The surface this nanobody covers is formed by a helix, a neighbouring strand and the loop between them, on a TonB C-terminal domain-containing protein from the Brucella/Ochrobactrum group. Every structure and every effect on binding described here is computed, not measured.

Target sequence: MKFKIIAALLIAASPALAFDAESVTNAAYKCWNIPAEAEDKPVQMSFDVVFDQRGAVRDISVTDYSPKDKHGEKVVRSASLAIERCSPYRDAEAGKFSIKMRTDLPANSPIDPFK

Starting nanobody: QVQLVESGGGLVQAGGSLRLSCAASGRTSSIFAIGWFRQAPGKEREIVGAIEWNGRLKYYADSVRGRVTISRDYAQNTVYLQMNSLKPEDTAVYYCAALVKEMFVTSGKLSDWDYWGQGTQVTVSS

Predicted starting complex, target first:
């Protein structure tokens, strides 16, 4: 009897999370030309983003940001362009999801496209 | 130099839907954003939401979030306010306004908005 060892390729399927917001957020950062003005005046923001079944962005609305001034809104505008520029998102699912972005990335960010 | 005309107002029952239109004319290339505002009887005019003229960034006030959608028809220079699940407290005159300078799309300050329509009445009955 000849034994053939078939190496089964284990394709690790990611668990079905409610939406991998961290992966999508990190993808959007790769398309974000963070304004130089934000280096000394950080901006934090939240968006509601609607994705279709292909992960394409259908709608973006800002839900909050800080500081609430001309600088903050200009940075929010640049971030919304980045979210759209990286569309479609492979890891997105259809639906409406909250995405948080900031110009002063946390030191322990799980994914840092610049490291 | 920008003219705005609202339309689509009327009487609708609670739980119903209505779509308002804001038709822009004149120097529409100067428009940075269109905002929707409303003024209920005895209340101050308040922002409902806004859209960048190019349709990339939107804002919705918390009082209407999830029940309204703002969109633009680029071919007709028209911005729509789709309102769903209407409540009697949504009864107001609705105005569209234009920003023609790079400024806050989220601004609820009336003096920041450069041009205004004449308004359209929305009445939501029980």
């Amino acid at each position: 009897m000849k034994f053939k060892i078939i190496a089964a390729l284990l394709i690790a399927a990611s668990p079905a999370l409610a939406f991998d917001a961290e992966s999508v957020t990190n993808a959007a950062y790769k398309c974000w030309n963070i304004p130089a003005e934000a280096e000394d005046k950080p901006v934090q923001m939240s968006f509601d983003v609607v994705f279709d079944q292909r992960g394409a962005v259908r709608d973006i609305s800002v839900t909050d940001y800080s500081p609430k001034d001309k600088h903050g809104e200009k940075v929010v505008r640049s971030a919304s362009l980045a979210i759209e520029r990286c569309s479609p998102y492979r890891d997105a699912e259809a639906g409406k999801f909250s995405i948080k972005m900031r110009t002063d990335l946390p030191a322990n960010s799980p994914i840092d496209p610049f490291k | 130099q920008v003219q705005l005309v609202e339309s689509g107002g009327g009487l609708v029952q609670a739980g119903g839907s209505l779509r308002l239109s804001c038709a822009a004319s004149g120097r529409t290339s100067s428009i940075f954003a269109i905002g929707w505002f409303r003024q209920a009887p005895g209340k101050e005019r308040e922002i409902v939401g806004a859209i960048e003229w190019n349709g990339r960034l939107k804002y919705y006030a918390d009082s209407v979030r999830g029940r309204v959608t703002i969109s633009r028809d680029y071919a007709q220079n028209t911005v729509y306010l789709q309102m769903n699940s209407l409540k009697p407290e949504d009864t107001a005159v609705y105005y569209c306004a234009a920003l023609v300078k790079e400024m806050f799309v989220t601004s609820g300050k009336l003096s920041d908005w450069d041009y205004w329509g004449q308004g359209t009445q929305v009445t939501v009955s029980s």

Residues are numbered sequentially along each chain, not by an antibody scheme. Each round edits the parent, the best design so far, and is compared with it.

## Round 1: Y59P

Y59P, in CDR2, is predicted to be strongly deleterious. The binder's Y59 rests against target V62, and its neighbour K58 forms backbone hydrogen bonds with the target strand. The variant has no reliable pose. Proline removes the aromatic ring and a backbone NH, and may distort this pairing.

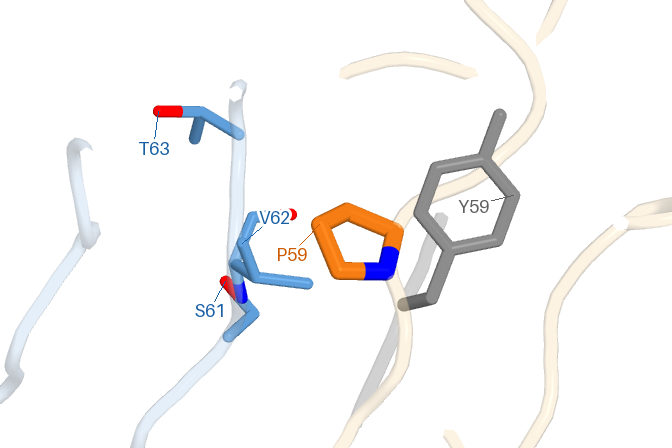
Y59P overlaid on the parent's pose near target S61, V62 and T63, with the old side chain gray, the new one orange and target residues blue. The close-ups each come from a single predicted structure, whose polar contacts are dashed; the discussion ignores those that don't recur across predictions.

## Round 2: F104Y

With F104Y in CDR3, the modelled interaction gets weaker. The parent's F104 lies against target D69, K70 and E73, and its backbone hydrogen-bonds to E73. Tyrosine adds only a hydroxyl, but the variant's placement is uncertain, so contacts cannot explain the loss.

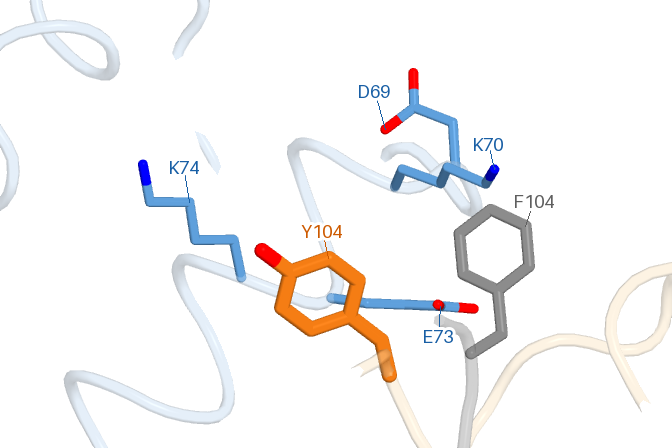
F104Y beside target D69, K70, E73 and K74.

## Round 3: R56P

R56P, in CDR2, is predicted to be highly beneficial. Arginine forms a salt bridge with target E84; proline gives that up and nestles against I60, S80, L81 and E84. Elsewhere, binder L57 gains contact with target F47, and framework R65 gains hydrogen bonds to target S61 and the V62 backbone. The compact ring probably suits this partly hydrophobic spot between strand and helix while stiffening the loop. This variant becomes the parent.

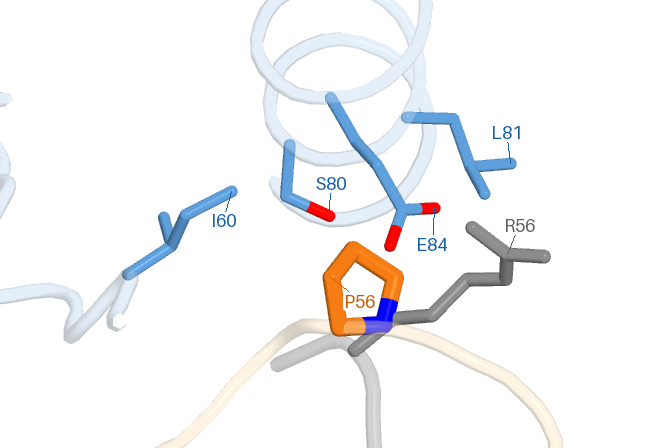
R56P with target I60, S80, L81 and E84.

## Round 4: P56M

P56M leaves the nanobody less likely to bind, by the model. Methionine keeps target I60 and E84 but trades S80 and L81 for the target's V57 and R58. Binder R65 loses its salt bridge with target D48 and its hydrogen bonds to S61 and V62. A flexible hydrophobic chain apparently cannot stand in for the ring.

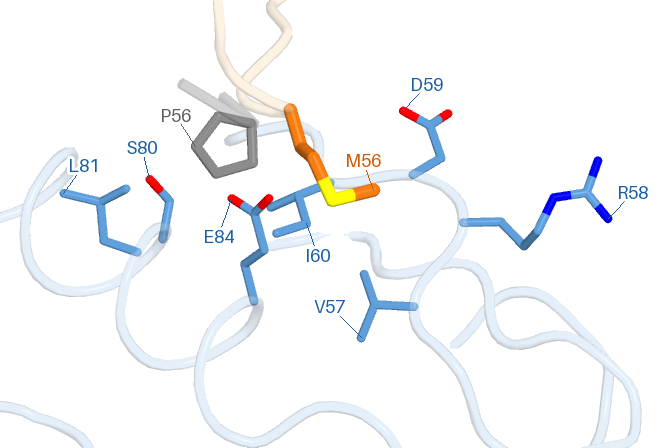
P56M among target V57, R58, D59, I60, S80, L81 and E84.

## Round 5: P56T/E102Y

Together, P56T/E102Y make the modelled interaction much weaker. Threonine replaces the proline seated between strand and helix, while tyrosine removes the charge with which CDR3's E102 pairs with target R77. No dependable complex emerges, and the two edits' effects cannot be separated.

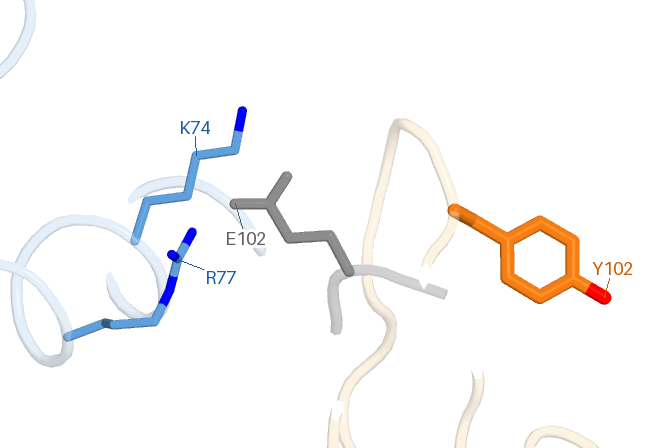
E102Y overlaid on the parent's pose near target K74 and R77.

## Round 6: P56E

P56E is predicted to be very harmful, and the model cannot place the variant with confidence. Glutamate would bring a negative charge to where proline meets target I60, L81 and E84. Repulsion from E84 and poor hydrophobic packing are plausible causes.

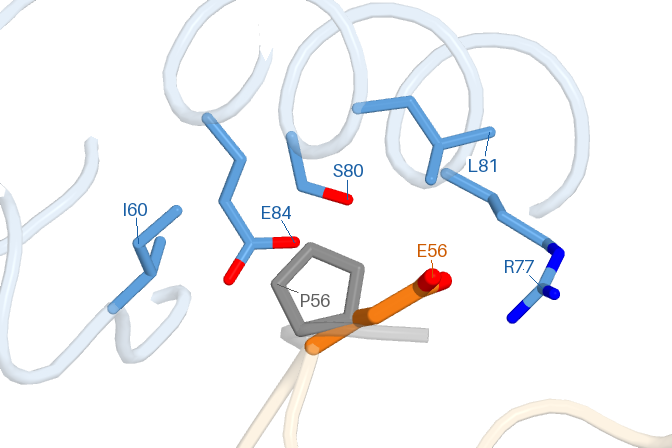
P56E near target I60, R77, S80, L81 and E84.

## Round 7: P56A

The predicted interaction weakens sharply with P56A. Alanine only grazes target D59, I60 and E84, losing proline's contacts with S80 and L81. Binder L57 also leaves target F47, and binder R65 loses its hydrogen bond to S61. Small size alone seems insufficient here.

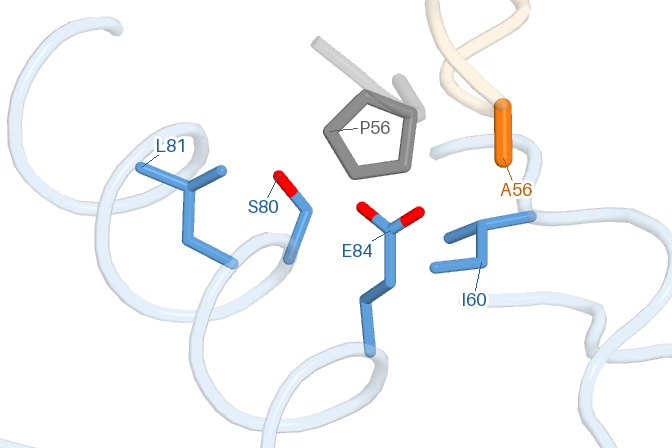
P56A with target I60, S80, L81 and E84.

## Round 8: F32Q/L57S

By the model, F32Q/L57S is far less likely to bind. In the parent, CDR1's F32 leans on target R77, and CDR2's L57 sits among target F47, V62, V76 and S80. Both edits swap a hydrophobic side chain for a polar one, and the resulting pose is unreliable. Either or both could be responsible.

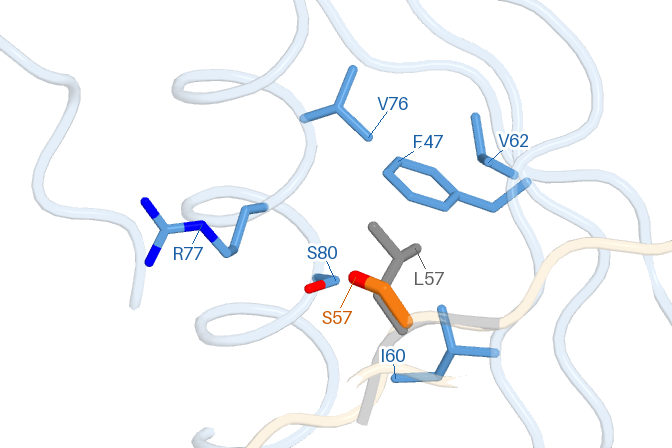
L57S overlaid on the parent's pose among target F47, I60, V62, V76, R77 and S80.

## Round 9: L57I

L57I is predicted to be strongly deleterious, leaving no well-defined binding mode. Isoleucine matches leucine in size and is also hydrophobic, but it branches nearer the backbone. The pocket lined by target F47, V62 and V76 may therefore select for shape.

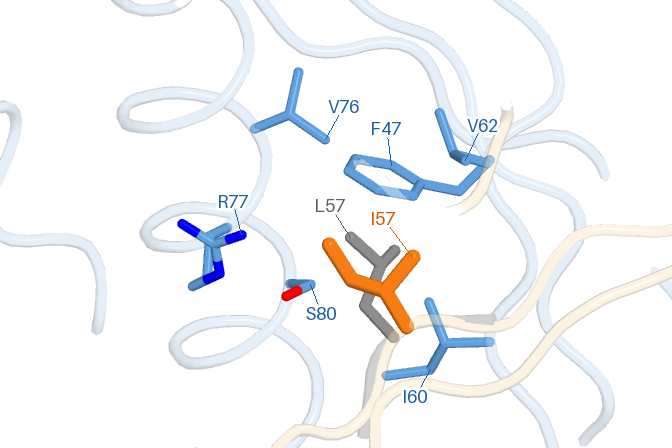
L57I among target F47, I60, V62, V76, R77 and S80.

## Round 10: L57F

L57F also makes the modelled interaction far weaker. No trustworthy pose shows how it meets the target, but a broad, rigid ring may crowd the space that leucine fills beside target F47 and V76. Neither hydrophobic replacement reproduces leucine's predicted fit.

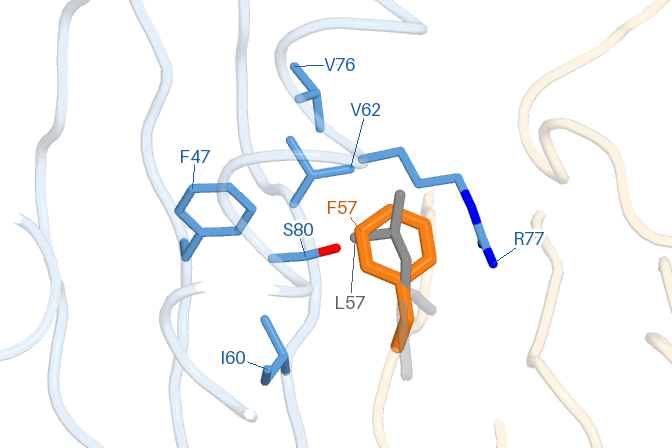
L57F among target F47, I60, V62, V76, R77 and S80.

## Round 11: F104R

F104R is predicted to be helpful. In the current parent, F104 touches target V62, Y65, E73 and V76. Arginine instead lies along K68, D69, K70 and E73, hydrogen-bonding to Y65 and the K68 backbone. Binder V105 and T106 also gain hydrogen bonds to target E73. A long, positive hydrogen-bond donor seems to suit this polar loop and its nearby acids better than either aromatic ring. The edit is carried forward.

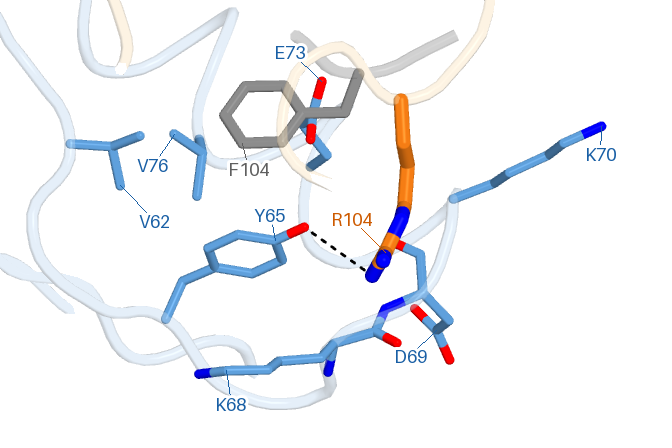
F104R with target V62, Y65, K68, D69, K70, E73 and V76.

## Round 12: P56L

For P56L, the predicted effect is severely harmful. Like methionine, leucine touches the target's V57, R58, I60 and E84 but misses S80 and L81. It adds a backbone hydrogen bond with I60, yet binder L57 loses target V76 and binder Y60 loses its hydrogen bond to target D59. Contact with the helix again appears to depend on proline's geometry.

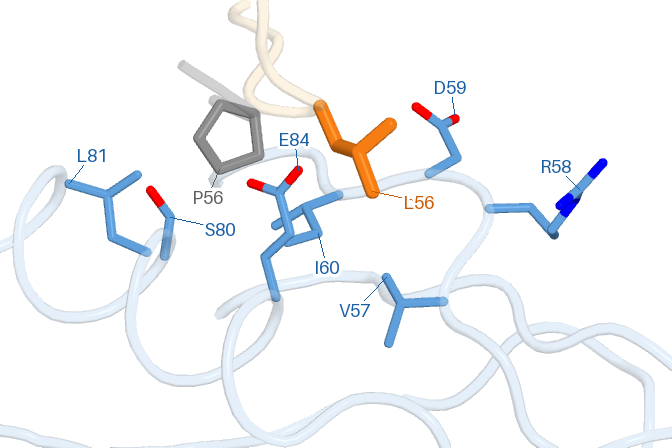
P56L among target V57, R58, D59, I60, S80, L81 and E84.

## Round 13: K58L

K58L, in CDR2, makes binding much less likely, by the model. The binder's lysine forms a salt bridge with target D59 and touches S61, while its backbone pairs with I60 and V62. Leucine could in principle keep the backbone bonds, so the lost charge is a likely cause, though the variant's pose is too uncertain to tell.

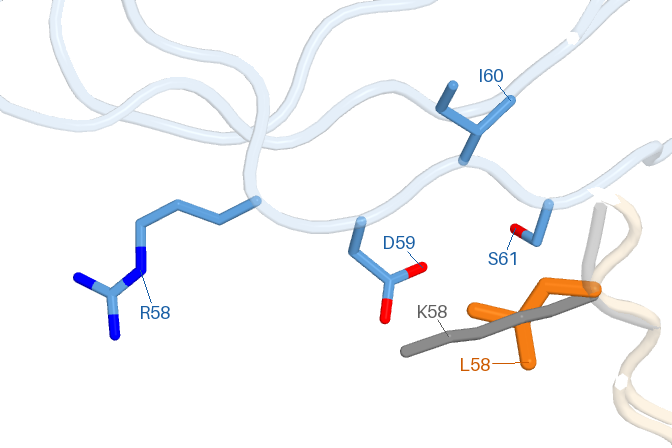
K58L overlaid on the parent's pose near target R58, D59, I60 and S61.

## Round 14: M103S/V105I

The modelled interaction gets stronger with M103S/V105I in CDR3. The parent's M103 only brushes target K70, E73 and R77, whereas S103 makes a backbone hydrogen bond to R77. I105 keeps valine's backbone bond to E73, and binder R104 loses its bond to the target K68 backbone. The smaller serine may let the loop settle against the helix, but neither edit is tested alone. Both enter the parent.

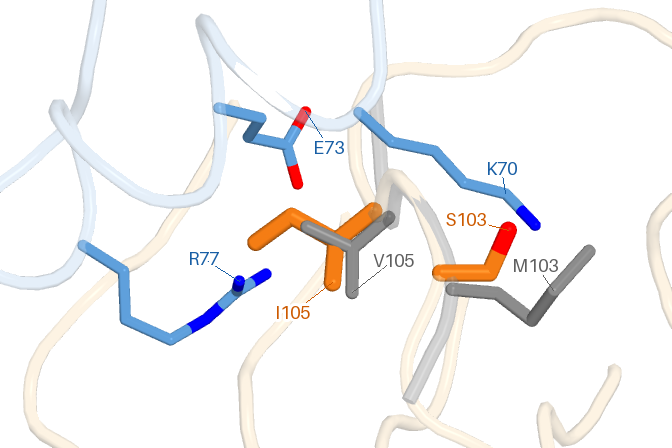
M103S/V105I beside target K70, E73 and R77.

## Round 15: L57I

On the updated parent, L57I is again predicted to be highly deleterious. Leucine here contacts target F47, V62, V76, R77 and S80, while the isoleucine variant cannot be positioned reliably. The CDR3 edits do not appear to relax this pocket's preference.

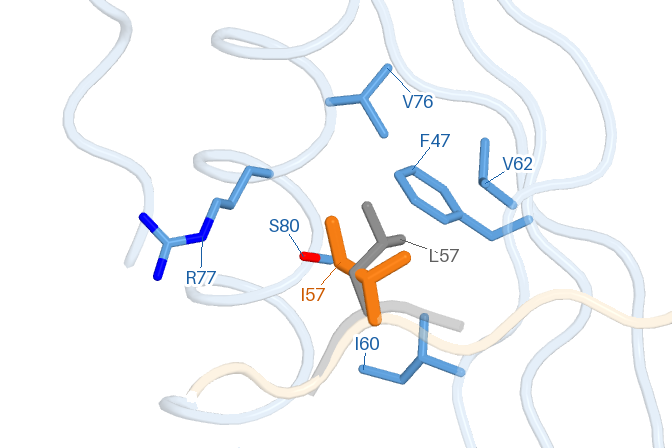
L57I on the updated parent, among target F47, I60, V62, V76, R77 and S80.

## The best design and what the target favors

The best design comes from round 14 and carries R56P/M103S/F104R/V105I. Its interface is modelled with confidence, and it is predicted to be far more likely to bind than the starting nanobody.

Final sequence: QVQLVESGGGLVQAGGSLRLSCAASGRTSSIFAIGWFRQAPGKEREIVGAIEWNGPLKYYADSVRGRVTISRDYAQNTVYLQMNSLKPEDTAVYYCAALVKESRITSGKLSDWDYWGQGTQVTVSS

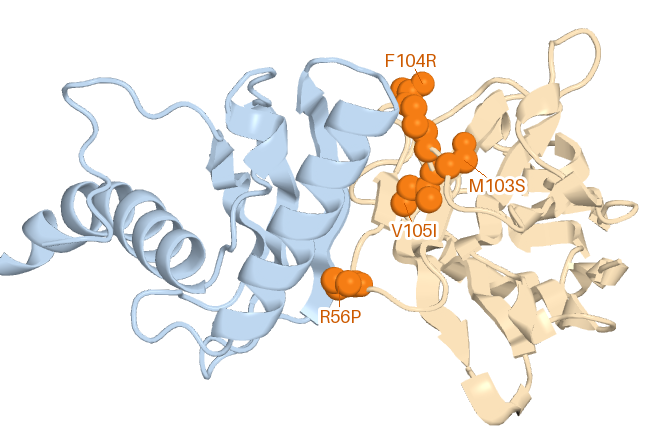
The final complex, with the target pale blue, the binder pale orange and side chains that differ from the start as orange spheres.

The predictions favor a CDR2 that pairs with the target strand and fits closely against the helix. That means proline at binder position 56, against target I60 and L81; leucine at 57, against F47, V62 and V76; lysine at 58, beside D59; and tyrosine rather than proline at 59, on V62.

In CDR3, they favor arginine at 104, by the target's Y65 and polar loop, and the S103/I105 pair, whose backbones bond to target R77 and E73. Binder F32, E52 and E102 also meet R77, and framework R65 pairs with target D48, though none of these is edited alone.

By the model, the changes to avoid are replacing binder P56, altering the shape of L57 even conservatively, removing K58's charge, and putting proline at 59 or tyrosine at 104.